Target, peptide-methionine (R)-S-oxide reductase: MAKKLTDDELKRRLPPDVYRVTREKGTEEPFTGKYNNHFENGHYKCVCCGALLFKSKDKFASACGWPAFSLAAGALASGDDADTNVKRRLDSSLGMRRVEVVCKVCDAHLGHVFEDGPAPTNLRYCINSASLSFEPEGSS

Starting minibinder: SIDEMYRRLVDKGEELANRIEKDYKEGKLTKEKMKDYYDKATKYISALAKIIKNTKNEKIRERAEEIWARLIFGKSMLAQ

Modelled complex:
Amino acid sequence: MAKKLTDDELKRRLPPDVYRVTREKGTEEPFTGKYNNHFENGHYKCVCCGALLFKSKDKFASACGWPAFSLAAGALASGDDADTNVKRRLDSSLGMRRVEVVCKVCDAHLGHVFEDGPAPTNLRYCINSASLSFEPEGSS
Amino acid sequence: SIDEMYRRLVDKGEELANRIEKDYKEGKLTKEKMKDYYDKATKYISALAKIIKNTKNEKIRERAEEIWARLIFGKSMLAQ
Repeated sequence: MAKKLTDDELKRRLPPDVYRVTREKGTEEPFTGKYNNHFENGHYKCVCCGALLFKSKDKFASACGWPAFSLAAGALASGDDADTNVKRRLDSSLGMRRVEVVCKVCDAHLGHVFEDGPAPTNLRYCINSASLSFEPEGSS
Repeated sequence: SIDEMYRRLVDKGEELANRIEKDYKEGKLTKEKMKDYYDKATKYISALAKIIKNTKNEKIRERAEEIWARLIFGKSMLAQ
């Protein structure tokens, strides 16, 4: 279930660091995020709006300092984000080709995606833990 | 030999990882260095992945994996 709150509501409700990361494109410190080494079965939702973003089955161990996923929830095996709740934004600033990933529903900053991930997708969604809320599988 | 070529490439990757990590710790990452390091890290990550997949020398694989991981962190940090 996805809800879209105003930025004022989010600023009041979210911890300051979560607001800074998701709404001001801040970066959590590497290796400190609560989901960095988290591999329980379940779902990762947008902390701002509750949209389903990633599933535990697509999470993999990575040395990047942030949670890493090979595929967004709902994606086809090709890694196309069309049927997901994430969208990509190309950022060519500084002459670097960086691909930002945001929540499709509420524009929360999530992180970046790279093409150096594991087969078969070769994708590595490098995502801030601060942007995610985890829901264990079978909790209902 | 193929092993000597692999070792040389891993050595170059390590030199890059060392430079990125040093400049990061010392607050010396300029915009020009960030672009240069990002582009080089991208190339070495790809090359090291091929070494890891293809080498039959376990010491080379283990070292390549270590340097690959350091460059993955470096590239991810530079993208922020």

The target site combines strand residues, including R98, F114 and R124, with loops bearing P30, F31, C64, W66, L94 to R97, and D116. The binder meets it mainly with its second and third helices. All structures and binding outcomes here are computational estimates, and none has been measured. Each candidate makes swaps in the reference, the best design so far, and replaces it only by outperforming it.

Problem: At the binder's end, S76 hydrogen-bonds to target R124 and rests on W66, L78 grazes target M96 and R98, and Q80 hydrogen-bonds to target T27 and touches W66. What does S76A/L78Q/Q80F do?

Solution: The candidate is a far poorer predicted binder, with no reliable pose. Losing two hydrogen-bonding side chains may be responsible, though no single swap can be blamed from this alone.

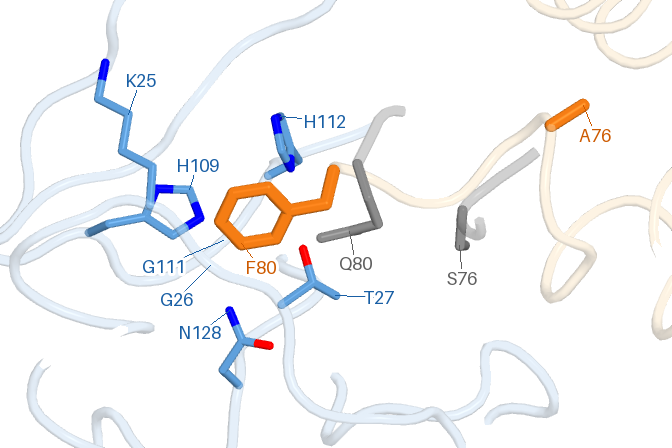
Q80F and S76A overlaid on the reference pose near target T27 and H112, with old side chains gray, new ones orange and target residues blue. In every panel, a dashed line is a polar contact in that particular model; the discussion ignores those that don't recur across predictions.

Problem: In helix 3, A69 brushes target A63, I72 lies against target C64, D116 and R124, and S76 bonds to that arginine. How does A69V/I72R/S76V fare?

Solution: It underperforms badly in silico and cannot be confidently placed. Plausibly, the new arginine is repelled by target R124, while valine cannot replace the serine's hydrogen bond.

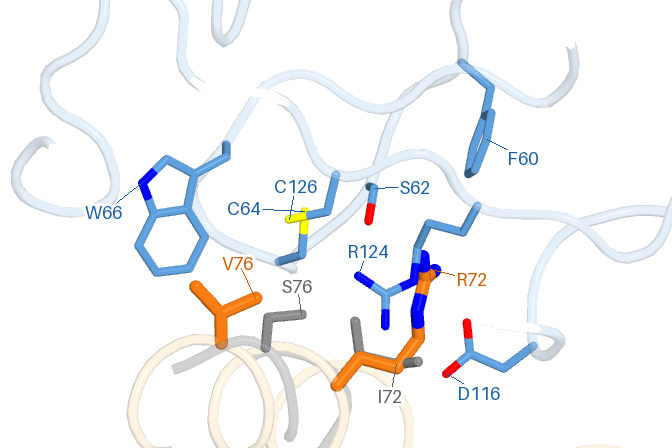
S76V and I72R overlaid on the reference pose near target C64, W66 and R124.

Problem: K31, in helix 2, leans on target L94. Does K31R change anything?

Solution: Predicted binding is about level, so the reference stays. Arginine touches L94 too, and either long side chain can presumably offer the leucine its hydrocarbon stem.

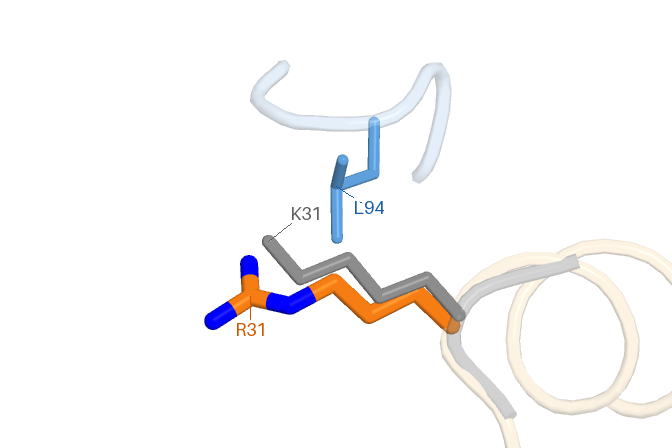
K31R beside target L94.

Problem: S76A alone removes the hydroxyl that bonds to target R124, next to W66. What follows?

Solution: A much poorer predicted binder results, without a dependable pose. Alanine takes no extra room, which points to the lost hydrogen bond. This swap could by itself account for the first candidate's result.

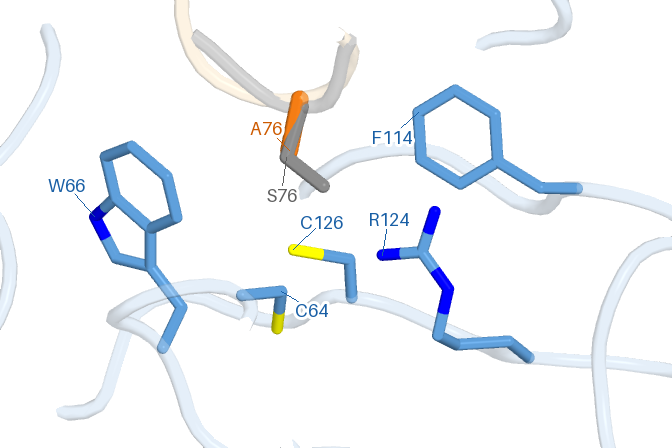
S76A overlaid on the reference pose near target W66 and R124.

Problem: K31 and I45, in helix 2, touch target L94 and D116 respectively. A79, in helix 3, sits against target F114 and R98, bonding to the latter through its own backbone. What about K31R/I45F/A79Q?

Solution: The candidate falls far behind in silico, with no convincing placement. Since K31R was neutral alone, suspicion falls on crowding by the larger residue at 45, 79 or both.

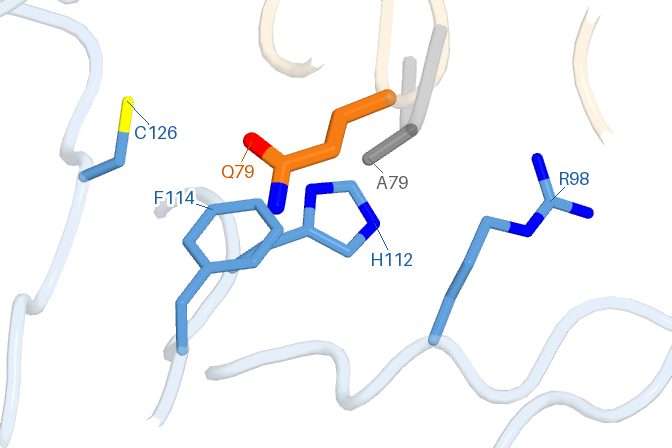
A79Q overlaid on the reference pose near target R98, H112 and F114.

Problem: S76Y keeps a hydroxyl but mounts it on a ring. Can tyrosine take over serine's place against target W66 and R124?

Solution: It is a far poorer predicted binder, and its pose is uncertain. The ring probably needs too much room and carries the hydroxyl beyond serine's position.

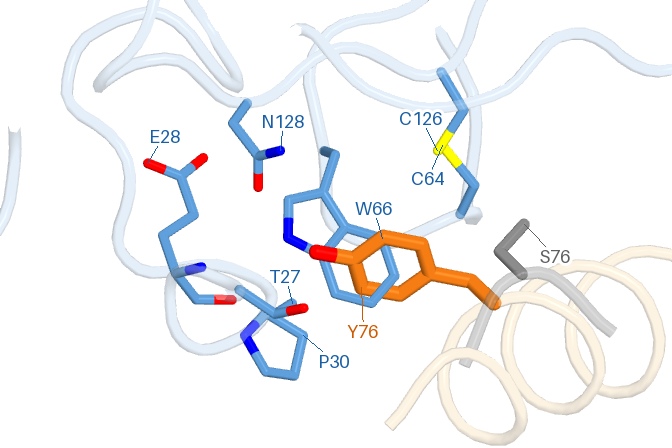
S76Y overlaid on the reference pose near target P30, C64 and W66.

Problem: Y38, in helix 2, covers target M96, R98 and F114 and hydrogen-bonds to the backbone of target R97. How does Y38V compare?

Solution: It underperforms by a wide margin in silico, and no trustworthy complex emerges. Valine is hydrophobic, but likely too short to span this patch, and its side chain cannot hydrogen-bond.

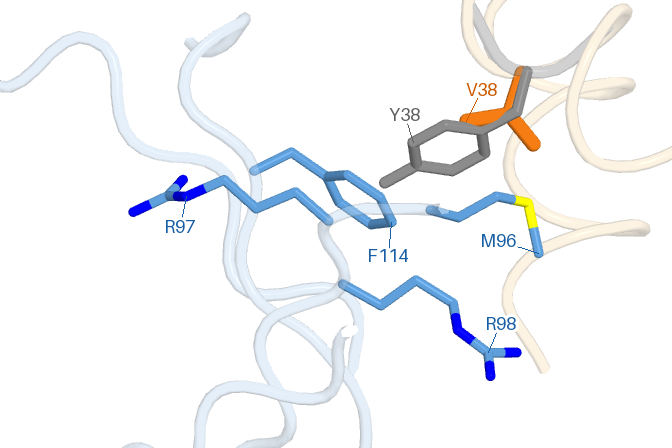
Y38V overlaid on the reference pose near target M96, R97, R98 and F114.

Problem: K35, in helix 2, rests on target G95 and M96; I72 meets target C64, D116 and R124; L78 skims target M96 and R98. What comes of K35R/I72V/L78A?

Solution: These modest swaps give a much poorer predicted binder with no settled pose. Trimming the closely packed I72 is a possible cause, but it is not isolated here.

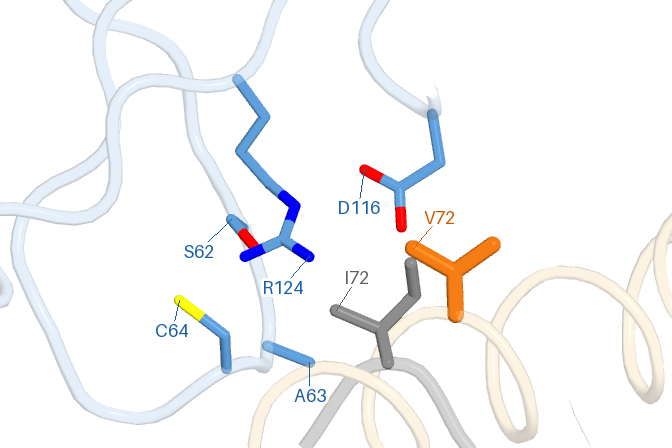
I72V among target S62, A63, C64, D116 and R124.

Problem: M34, in helix 2, only just reaches target M96. What is the effect of M34I?

Solution: The two designs are about even in silico, and the swap is not kept. Isoleucine does settle against M96, so a closer contact need not improve the prediction.

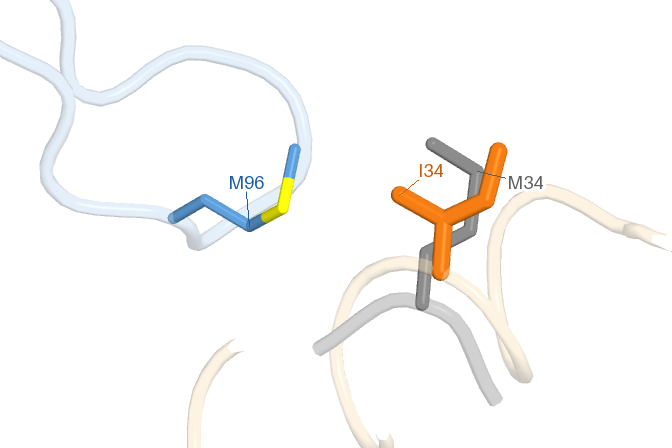
M34I beside target M96.

Problem: A69 lightly touches target A63. What happens when A69G removes its methyl group?

Solution: The candidate is a better predicted binder and becomes the reference. Glycine still only brushes A63, so the contacts offer no explanation. Although glycine usually destabilizes helices, here it might let helix 3 sit more comfortably against the target loop.

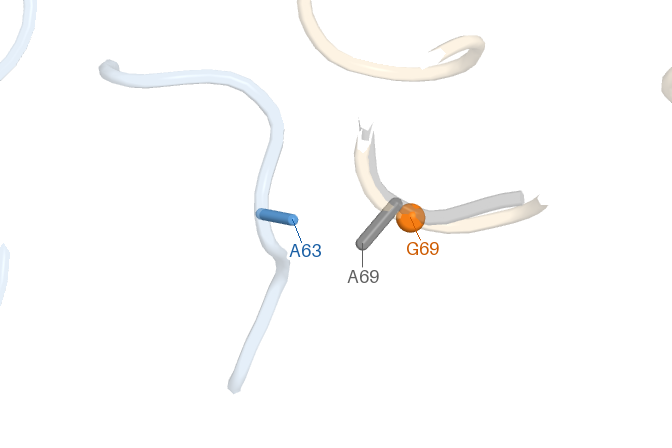
A69G beside target A63.

Problem: F73, in helix 3, now nestles against target P30, F31 and C64. How is F73Y received?

Solution: Adding one hydroxyl makes a far poorer predicted binder, with no credible pose. This largely nonpolar patch probably offers the hydroxyl neither room nor a partner.

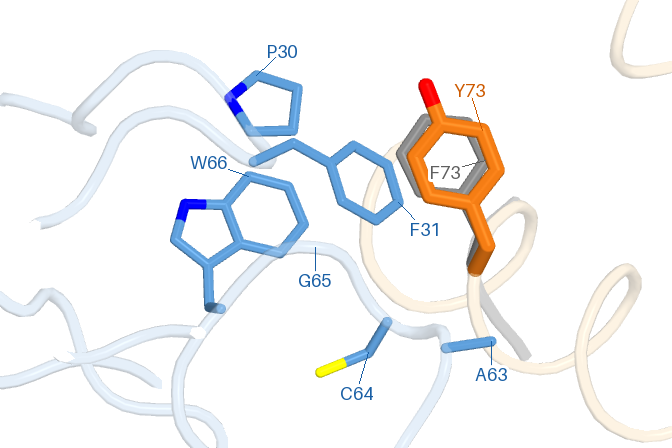
F73Y near target P30, F31, C64 and W66.

Problem: I72V alone shortens the side chain lying against target C64, D116 and R124. Does one carbon matter?

Solution: The candidate underperforms heavily in silico. Valine keeps C64 and R124 but loses D116, and a new hydrogen bond from the binder's A79 backbone to target H112 does not compensate. Isoleucine's extra reach appears to fill this spot.

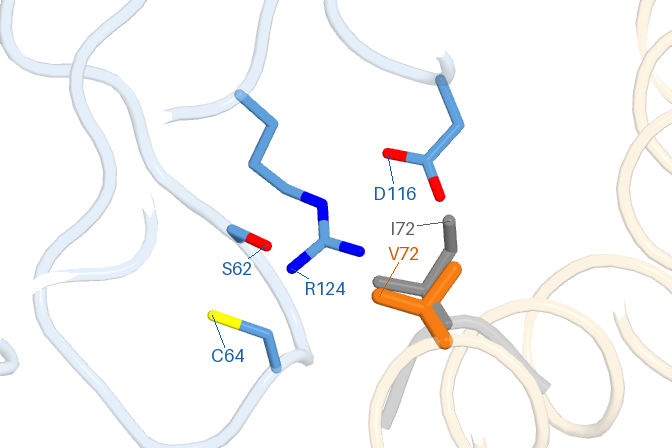
I72V among target S62, C64, D116 and R124.

Problem: V10 and N18, in helix 1, make no lasting target contact, while G69 brushes target A63. Where does V10I/N18E/G69A land?

Solution: It is a poorer predicted binder. A69 grazes the same target residue, and binder M34 moves against target M96. The decline fits the earlier preference for glycine, though the helix 1 swaps may contribute.

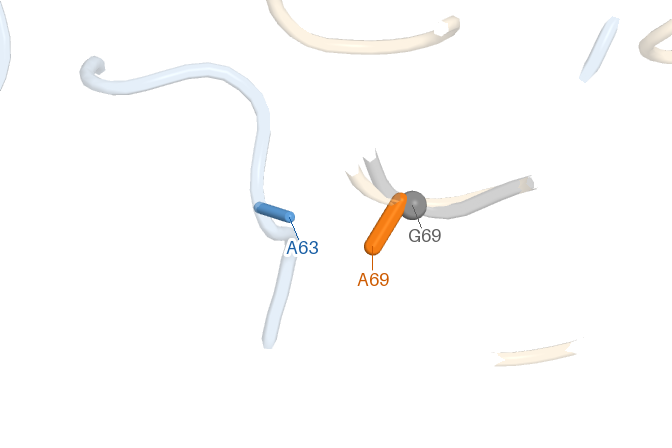
G69A beside target A63.

Problem: Y38 currently lies on target M96 and R98 and bonds to the R97 backbone. What does Y38S, with its smaller hydroxyl-bearing side chain, do?

Solution: In silico it greatly underperforms, leaving the pose unresolved. Together with valine, this suggests that the position needs tyrosine's reach and broad ring.

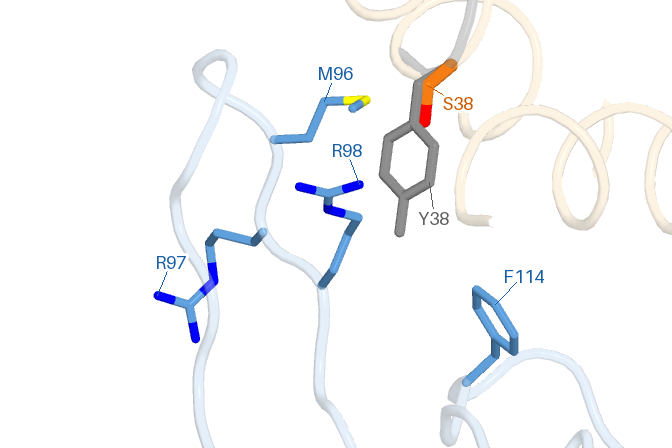
Y38S overlaid on the reference pose near target M96, R97, R98 and F114.

Problem: Y24, in helix 1, skims target E29 and P30. How does Y24M perform?

Solution: The result is a poorer predicted binder. Methionine has no persistent target contact, and binder F73 loses target C64. Meanwhile, binder K75 gains a salt bridge to target D116, and binder M34 and M77 meet target M96 and W66 respectively. The losses may outweigh these gains, but the cause is unclear.

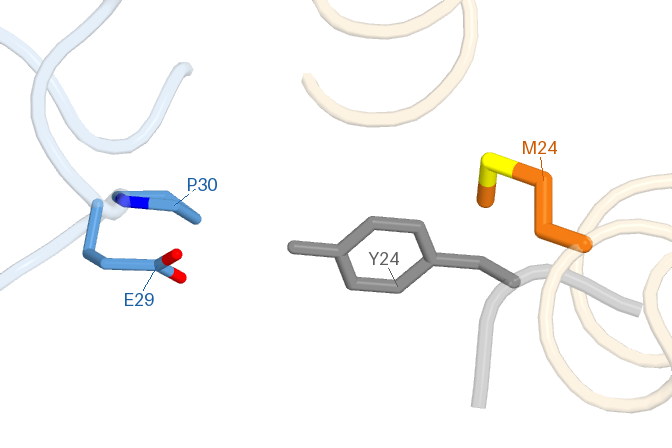
Y24M near target E29 and P30.

Problem: K31 touches target L94, Y38 holds the target's M96 to R98 stretch, and L78 lightly meets the same stretch. What does K31M/Y38A/L78I yield?

Solution: It is a far poorer predicted binder that finds no reliable placement. Losing the tyrosine is the likeliest cause, given the single swaps at 38, although the other two are untested alone.

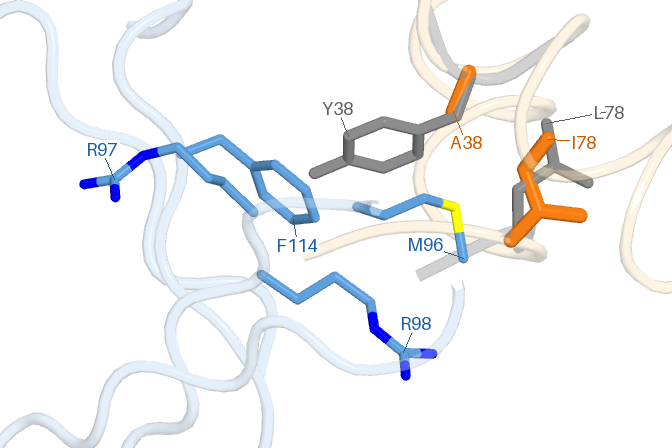
Y38A and L78I overlaid on the reference pose near target M96, R97, R98 and F114.

Problem: K35 rests on target G95 and M96. What happens when K35P puts a proline into helix 2?

Solution: The candidate outperforms the reference in silico and replaces it. Proline keeps only G95, while binder M34 presses on target M96, a contact also seen in poorer candidates. Proline often disrupts helices, but near this helix's beginning it may be tolerated, and its compact ring may suit the glycine opposite.

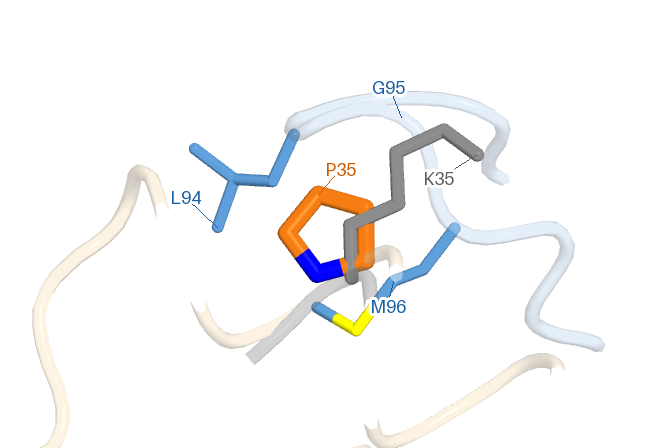
K35P near target L94, G95 and M96.

Problem: Y24 grazes target P30, K28 sits in a binder loop with no lasting target contact, and W68, in helix 3, brushes target D116. What is the outcome of Y24R/K28T/W68H?

Solution: This is a better predicted binder and becomes the reference. R24 lightly touches target E29 and P30, while T28 and H68 make no sustained contact. Attraction between arginine and glutamate could help, but no salt bridge is seen, and the credit cannot be divided among the swaps.

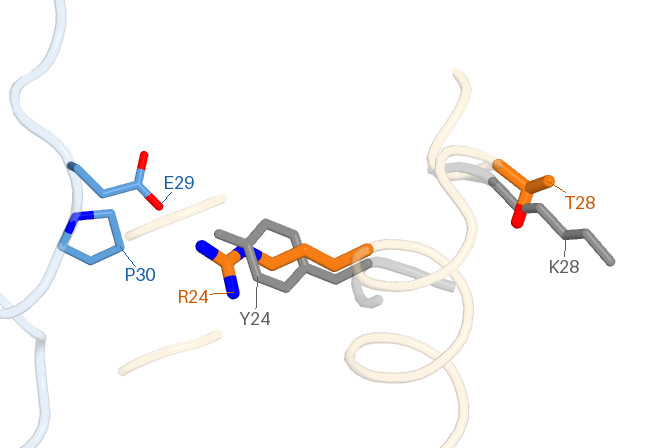
Y24R and K28T, with target E29 and P30.

The best design carries Y24R/K28T/K35P/W68H/A69G. It is a far better predicted binder than the start, with a confidently modelled interface.

Its sequence: SIDEMYRRLVDKGEELANRIEKDRKEGTLTKEKMPDYYDKATKYISALAKIIKNTKNEKIRERAEEIHGRLIFGKSMLAQ

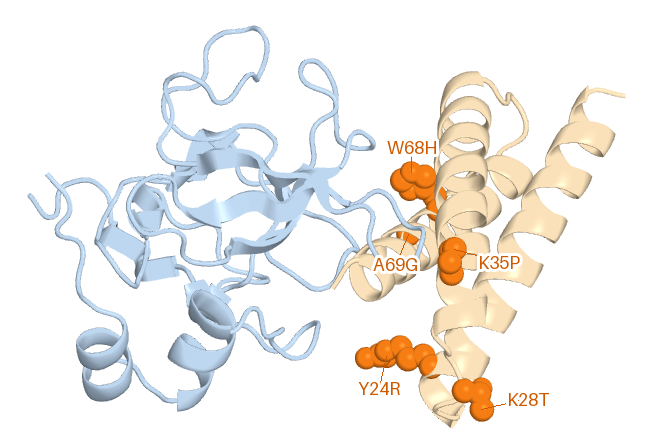
The whole final complex, with the target pale blue, the binder pale orange and side chains that differ from the start as orange spheres.

The predictions favor preserving a closely fitted core of binder residues. Position 38 wants tyrosine, covering target M96 and bonding to the R97 backbone. Position 72 wants isoleucine's full reach across target C64, D116 and R124. Position 73 wants phenylalanine's nonpolar ring against target P30, F31, C64 and W66, and position 76 wants a small serine that can hydrogen-bond to target R124. Binder I45, K75, A79 and Q80 extend the interface, though none was tested alone.

Around that core, the predictions favor glycine at 69, proline at 35 and, as a set, R24, T28 and H68, while tolerating arginine at 31 and isoleucine at 34. They argue against shrinking 38 or 72, adding a hydroxyl at 73, and either enlarging 76 or removing its hydroxyl.